User: The target is a type 11 methyltransferase from Leptotrichia wadei, possibly just one domain of it, and the binder is a 90-residue minibinder.

Target sequence: MKKDGIFITQQIGAENDRERVEILLPEYKDLPYSEHYLNIKQQEISEQGFEILESGETFQPIKFSDTVALVWFAKIIEWEFPNFSVKSHLDNLYKIQEIIEANGAVEGRIHRFYIVGKKI

Starting binder: QRPDERLEVTVLSRTASEIRLLVRAYLVDDDDEILLYERRVTVKRKDGVPVYIELRNGFGLMDMNFLLDPEDATLTVITPSGKSYTLDLN

The predicted pose of the binder on its target:
């Protein structure tokens, strides 16, 4: 990228949907995309010769009250739910359903961040 | 194996001071396309030179990168799988 070029990245953070992934996929011990944190990515971008103009990071609570919707979601964004299938994870889906029945929803977080840099 | 992505960039308007865009990205799964990212993007221009971009109303279930090159007057939009679209801002 040439000097004065502007780079913007919007990324899904490492803690996105982590609580439900830990219930649904307990065999998956590491966070997907473990380097997706603002401080880590901002440092990497700075080291590549960018001045950081702006950045932000949020952890927004979200609730799911429908296990069928969660299954649909997991099939669509399969990189966040590696090796998921209804057949292989049915017992864990019942655990999520039990939480929904007890609490009205299963909770999660939307973890997002962005960085705006200018090439020095 | 990761499913394919399709990137779509539409110019909504061009004025002397800004270019407004709609950026969409789809997950391609067999015969279906599922919209995973949609955002309005505004490229700001000063004296005919693009100087900044703003990401406005939209949603995203995937990462997205934007590269504004003021000298070449281009905007490149890049998906996580490396699909890209380069728009001439002139």
């Amino acid at each position: 990228m040439k000097k004065d070029g502007i780079f913007i990245t919007q990324q899904i953070g490492a803690e996105n949907d982590r609580e439900r992934v830990e219930i649904l996929l307990p065999e998956y011990k590491d966070l997907p995309y473990s380097e997706h944190y603002l401080n880590i990515k901002q440092q990497e971008i700075s080291e590549q010769g960018f001045e950081i103009l702006e950045s932000g990071e949020t952890f927004q609570p979200i609730k799911f009250s429908d296990t069928v919707a969660l299954v649909w979601f997991a099939k669509i964004i399969e990189w966040e739910f590696p090796n998921f299938s209804v057949k292989s994870h049915l017992d864990n889906l019942y655990k999520i359903q039990e939480i929904i029945e007890a609490n009205g929803a299963v909770e999660g977080r939307i973890h997002r961040f962005y960085i705006v840099g200018k090439k020095i | 194996q990761r499913p394919d992505e399709r990137l779509e960039v539409t110019v909504l308007s061009r004025t002397a001071s800004e270019i407004r865009l709609l950026v969409r990205a789809y997950l391609v799964d067999d015969d279906d396309e599922i919209l995973l990212y949609e955002r309005r993007v505004t490229v700001k221009r000063k004296d005919g030179v693009p100087v900044y971009i703003e990401l406005r109303n939209g949603f995203g279930l995937m990462d997205m990168n934007f590269l504004l090159d003021p000298e070449d007057a281009t905007l490149t939009v890049i998906t996580p799988s490396g699909k890209s679209y380069t728009l001439d801002l002139n």

What does the site look like?

Model: The target offers a strand running from Asp4 to Ile12, which pairs with the binder's fifth strand, and a helical patch that includes Ile76 and Trp79. All structures and outcomes here are computed predictions, with no assay behind them. Each variant is compared with the template, the best binder so far.

User: What does L55Y+N65T do? Binder Leu55 rests on target Ile8 and Gln10, while binder Asn65 contacts target Phe7 and hydrogen-bonds to Thr9.

Model: Predicted affinity is much lower, so the template stays. The variant cannot be placed reliably on the target. Tyrosine may crowd the site, or threonine may be too short to replace asparagine.

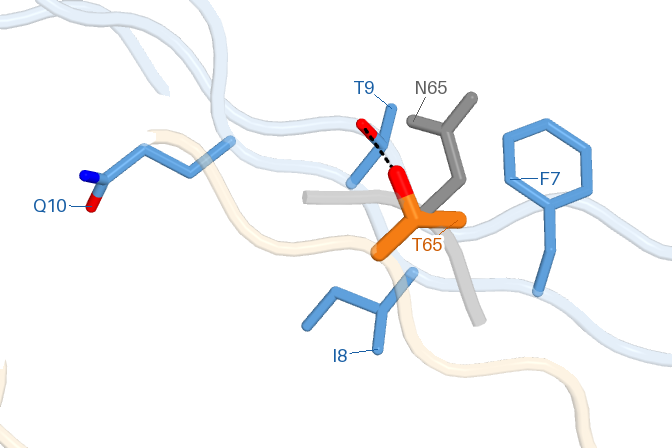
N65T near target Phe7, Ile8, Thr9 and Gln10, with the old side chain gray, the new one orange and the target blue. Here and below, any dashes link polar atoms that lie close in one sampled model; the description keeps to bonds found in a majority of the models.

User: And Y37Q+F66T? Binder Tyr37 hydrogen-bonds to target Gln10, and binder Phe66 lies against target Ile8, also pairing with its backbone.

Model: It ranks far lower. Thr66 keeps both contacts, but Gln37 hardly reaches target Gln10, and binder Leu36 leaves target Trp79. Two smaller side chains probably fill the interface less well than the rings.

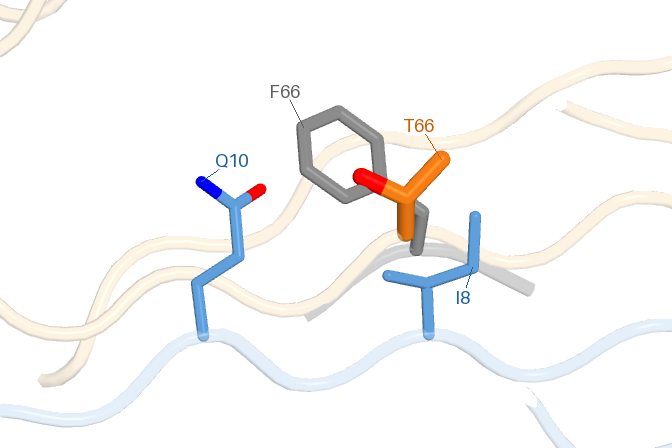
F66T with target Ile8 and Gln10.

User: In Y52M+D63T, binder Tyr52 starts against target Val116, while binder Asp63 contacts target Gln11 and hydrogen-bonds to the Ile12 backbone. What happens?

Model: Predicted binding is sharply reduced. No dependable bound structure emerges, so contacts cannot show which mutation is responsible.

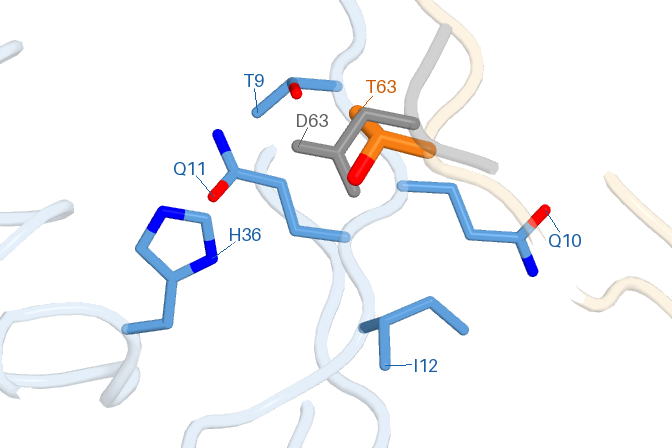
D63T beside target Gln11, Ile12 and His36.

User: What about Y37F+L55F, replacing two binder residues that touch target Gln10?

Model: This ranks lower. Phe37 lacks the hydroxyl for the hydrogen bond, and Phe55 touches only target Ile8. Binder Leu27 gains target Ile76, but binder Asn65 loses its packing on target Thr9. Weaker contact with Gln10 is a plausible cause.

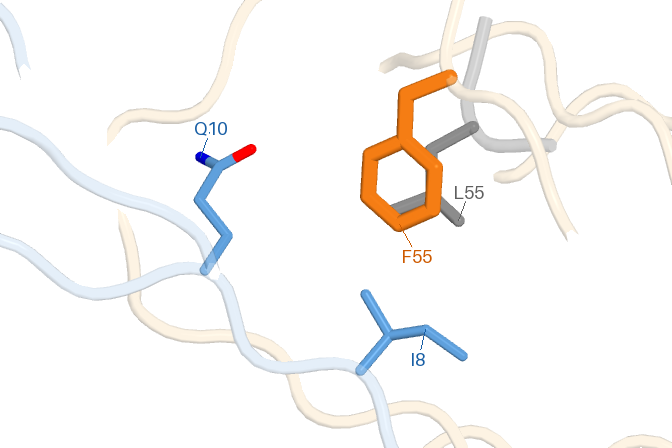
L55F with target Ile8 and Gln10.

User: How does I34S+N65P fare? Binder Ile34 sits on target Ile76, and binder Asn65 on target Phe7 and Thr9.

Model: Predicted affinity is far lower, with no trustworthy placement. Serine gives up hydrophobic surface, and proline tends to distort a strand; either could be responsible.

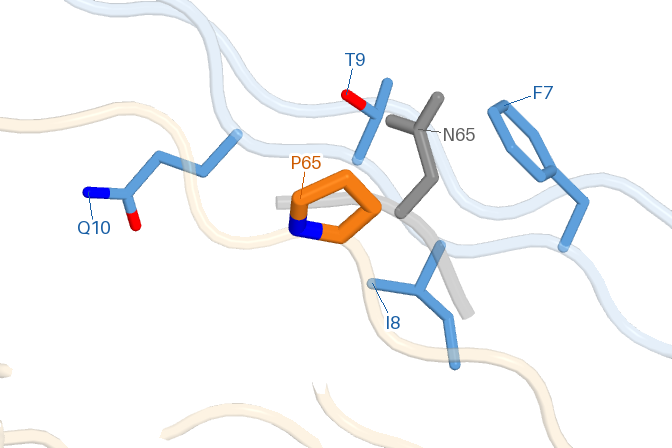
N65P along target Phe7 to Gln10.

User: Next is V51K+L68A. Binder Val51 only grazes target Ile6, whereas binder Leu68 both packs against it and pairs with its backbone.

Model: Predicted binding is reduced, leaving the starting design as the template. Ala68 keeps only the backbone bond, Lys51 finds no stable partner, and binder Asp72 loses its salt bridge to target Lys2. Uncovering the hydrophobic Ile6 likely contributes.

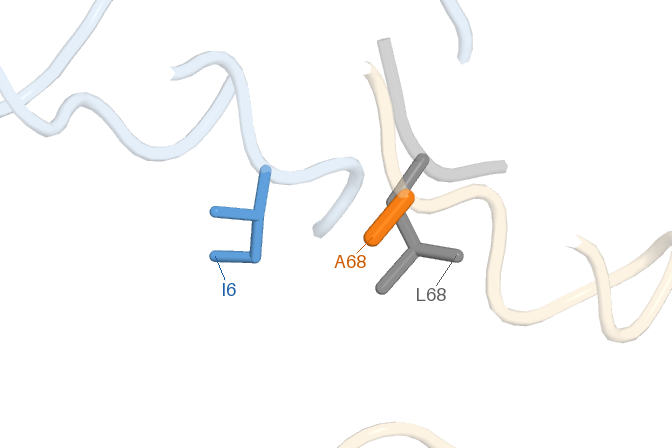
L68A with target Ile6.

User: What comes of R39Y+F66Y? Binder Arg39 touches and hydrogen-bonds to target Gln10, and binder Phe66 covers target Ile8.

Model: Predicted affinity is higher, and this becomes the template. Tyr39 lies against target Gln10 and hydrogen-bonds to Arg112, binder Tyr37 adds packing on Gln10, and Tyr66 preserves the Ile8 contacts. Snugger packing around Gln10 may help, though neither mutation is isolated.

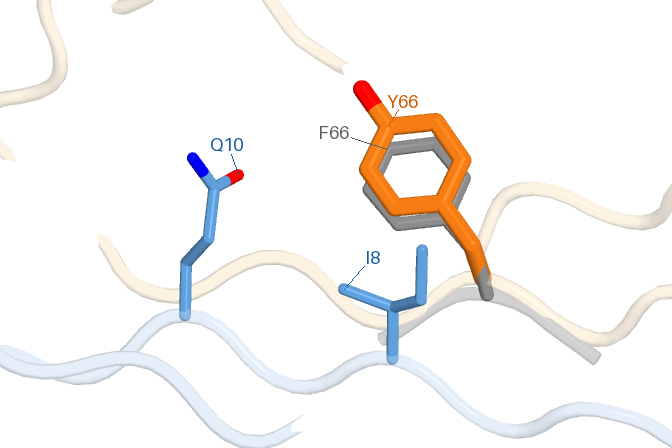
F66Y with target Ile8 and Gln10.

User: And L27V+L61M? Binder Leu27 merely brushes target Ile76, as binder Leu61 does target Ile12 and Trp79.

Model: The variant ranks higher, so both mutations carry forward. Val27 settles on target Trp79, and Met61 reaches target Phe73 and Ile77. Together they seem to fit the hydrophobic patch better.

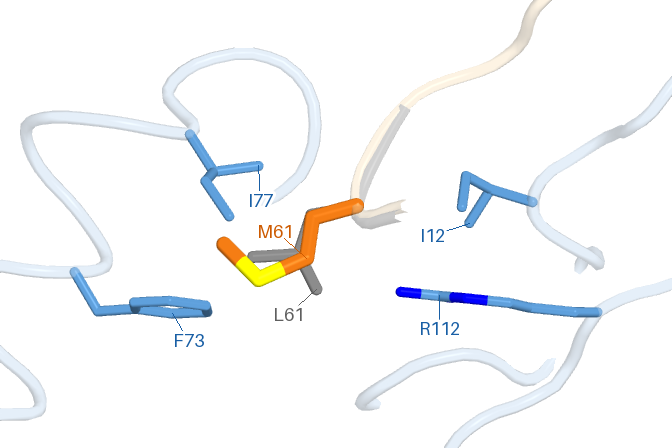
L61M among target Ile12, Phe73, Ile77 and Arg112.

User: G60Q+M64V changes two residues that bind through their backbones: binder Gly60 to target Arg112, and binder Met64 to target Gln10. What follows?

Model: Predicted binding is improved, giving a new template. Both backbone bonds survive. Gln60 also hydrogen-bonds to the target's Gln10 backbone and nestles against Gln10, Ile12 and Arg112. It probably fills space that glycine leaves empty, although valine's preference for strands could also help.

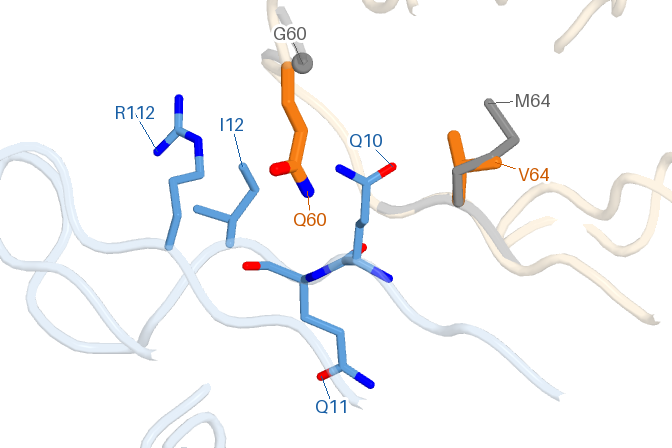
G60Q+M64V with target Gln10, Gln11, Ile12 and Arg112.

User: What about Y39S+L67F? Binder Tyr39 rests on target Gln10, and binder Leu67 on target Met1 and Phe7.

Model: Predicted affinity is lower, so the template holds. Ser39 makes no lasting contact, and Phe67 keeps only Met1. A new hydrogen bond from binder Asn57 to target Gln10 apparently fails to compensate.

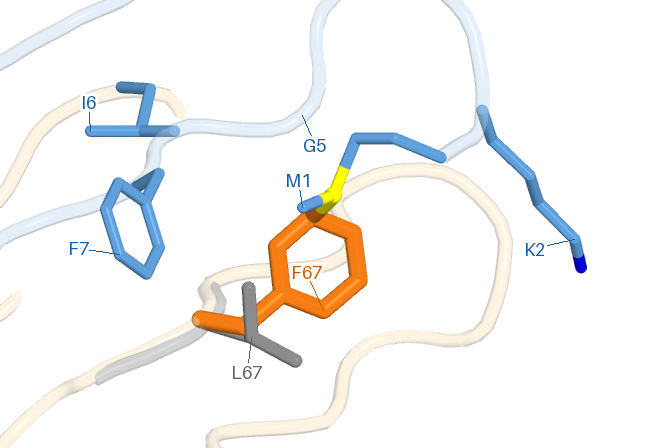
L67F near target Met1, Ile6 and Phe7.

User: In E33D+D63P, binder Glu33 has no steady partner, while binder Asp63 touches target Gln11 and bonds to the Ile12 backbone. What is the result?

Model: Predicted binding is essentially unchanged, and the template stays. Asp33 is also unengaged, while Pro63 leans on target Gln11 and Ile12. Packing may substitute for the hydrogen bond.

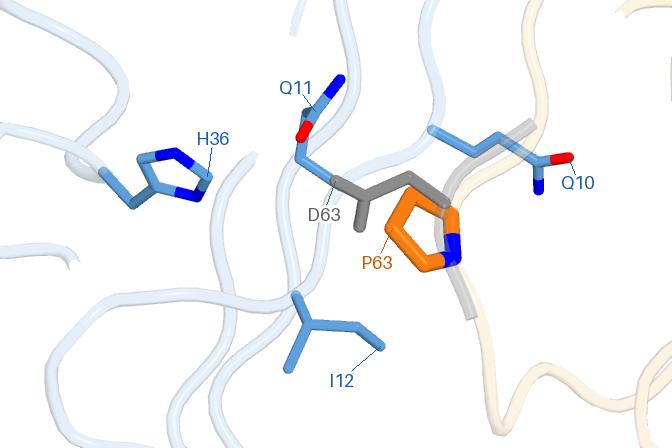
D63P beside target Gln11, Ile12 and His36.

User: And M61Q+M62L? Binder Met61 contacts target Phe73, and binder Met62 skims target Gln10, Ile12 and Trp79.

Model: It ranks about level and is not kept. Gln61 loses Phe73 and binder Gln60 loses its packing on target Ile12, but Leu62 now sits on Trp79. The changes may offset each other.

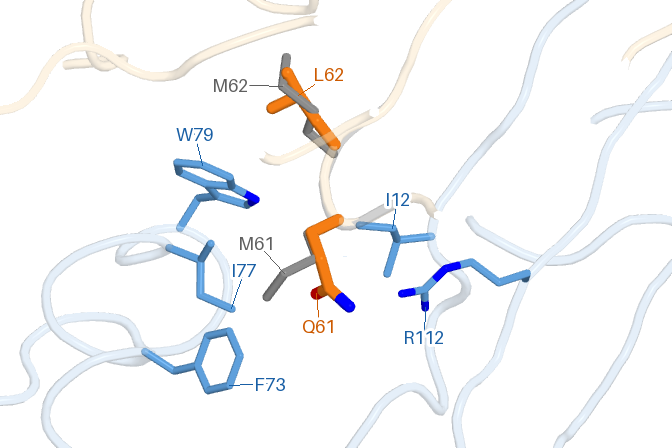
M61Q+M62L among target Ile12, Phe73, Ile77 and Trp79.

User: How about D29E+Y66V? Binder Asp29 grazes target Ile76, and binder Tyr66 covers target Ile8.

Model: Predicted binding is reduced. Glu29 only brushes target Lys75 and Ile76, while Val66 keeps the backbone pairing but loses side-chain contact with Ile8. Together with the threonine variant, this suggests a ring suits binder position 66 better than a small branched side chain.

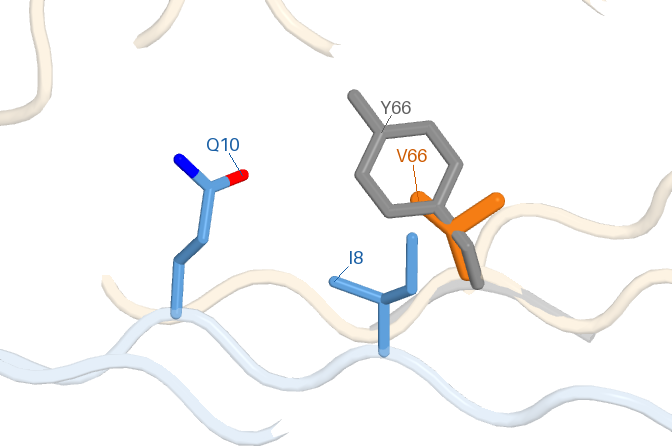
Y66V with target Ile8 and Gln10.

User: What does L67E+D72Y do? Binder Leu67 touches target Met1 and Phe7, and binder Asp72 forms a salt bridge with target Lys2.

Model: Predicted affinity is about the same, so the template remains. Glu67 keeps both contacts, presumably through its carbon chain, and Tyr72 lies along Lys2 and hydrogen-bonds to it. The salt bridge appears replaceable.

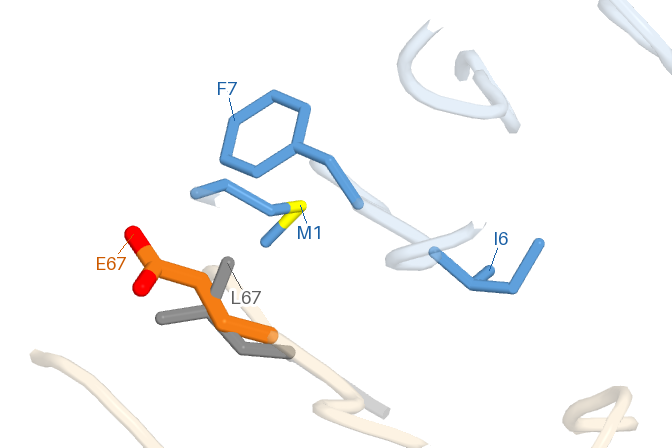
L67E with target Met1, Ile6 and Phe7.

User: And Y39R+D63E, where binder Tyr39 contacts target Gln10 and binder Asp63 contacts target Gln11 and Ile12?

Model: This ranks much lower. Arg39 scarcely meets Gln10, and Glu63 hydrogen-bonds to Gln11 but loses Ile12. Binder Val27 and Leu36 both leave target Trp79, suggesting a wider shift in fit.

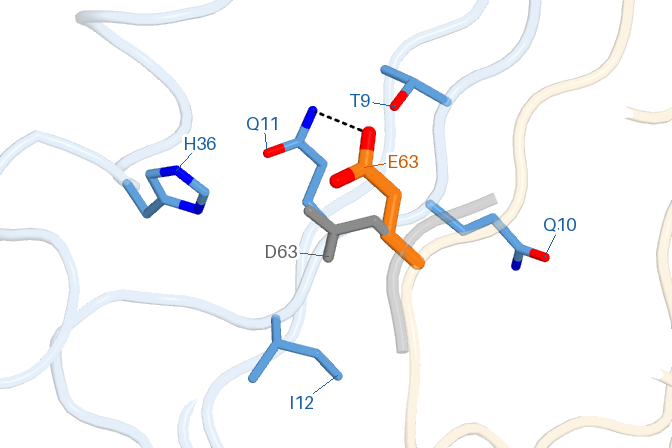
D63E beside target Gln11, Ile12 and His36.

User: What happens with Y39D+M61Q? Binder Tyr39 lies on target Gln10, and binder Met61 on target Phe73.

Model: Predicted binding is effectively unchanged, and the template is retained. Asp39 hydrogen-bonds to Gln10 and Gln61 keeps Phe73, though binder Tyr37 loses its packing on Gln10. Neither the tyrosine at 39 nor the methionine at 61 seems essential.

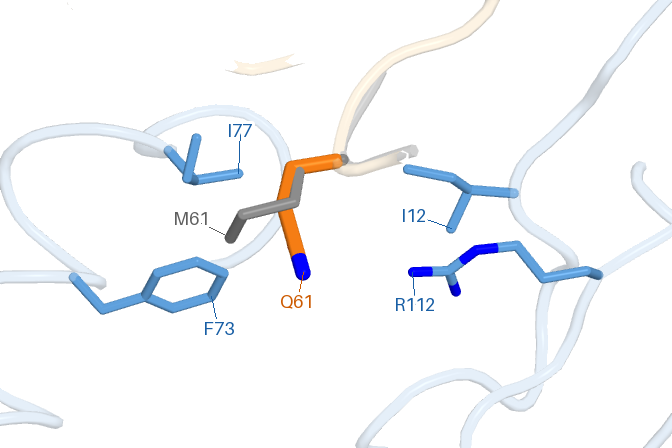
M61Q among target Ile12, Phe73, Ile77 and Arg112.

User: Which design is best overall?

Model: The template carrying L27V+R39Y+G60Q+L61M+M64V+F66Y. It ranks far higher than the start, and its interface is predicted with confidence.

Final binder: QRPDERLEVTVLSRTASEIRLLVRAYVVDDDDEILLYEYRVTVKRKDGVPVYIELRNGFQMMDVNYLLDPEDATLTVITPSGKSYTLDLN

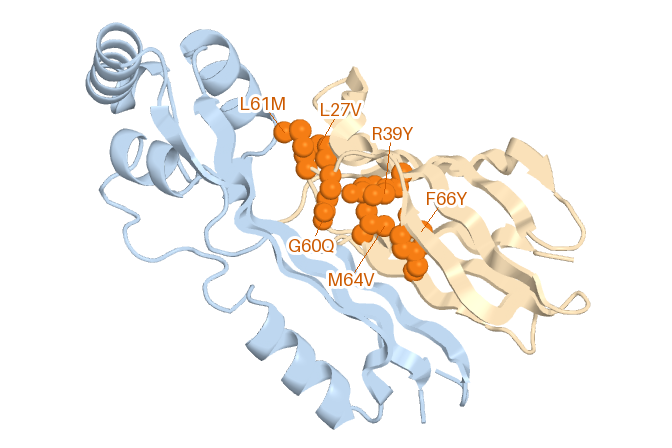
The final complex, with the target pale blue, the binder pale orange and side chains that differ from the start as orange spheres.

User: So what does this target want from a binder?

Model: The predictions favor a paired strand flanked by close side-chain contacts, though mutations come in pairs, so individual preferences are inferences. Binder positions 64, 66 and 68 bond to the backbone of target Gln10, Ile8 and Ile6. An aromatic ring at 66, leucine at 68 and asparagine at 65 suit this strand.

Around target Gln10, the predictions favor binder Tyr37 with its hydroxyl, Leu55, Gln60, and tyrosine or aspartate at 39. Hydrophobic binder residues at 27, 34 and 36 cover target Ile76 and Trp79. At binder position 63, aspartate and proline both keep contact with target Ile12, while positions 61, 67 and 72 tolerate some variety.

The predictions argue against rings at binder position 55, threonine or proline at 65, small side chains at 34, 66 or 68, and changes that pull the binder away from target Gln10 or Trp79.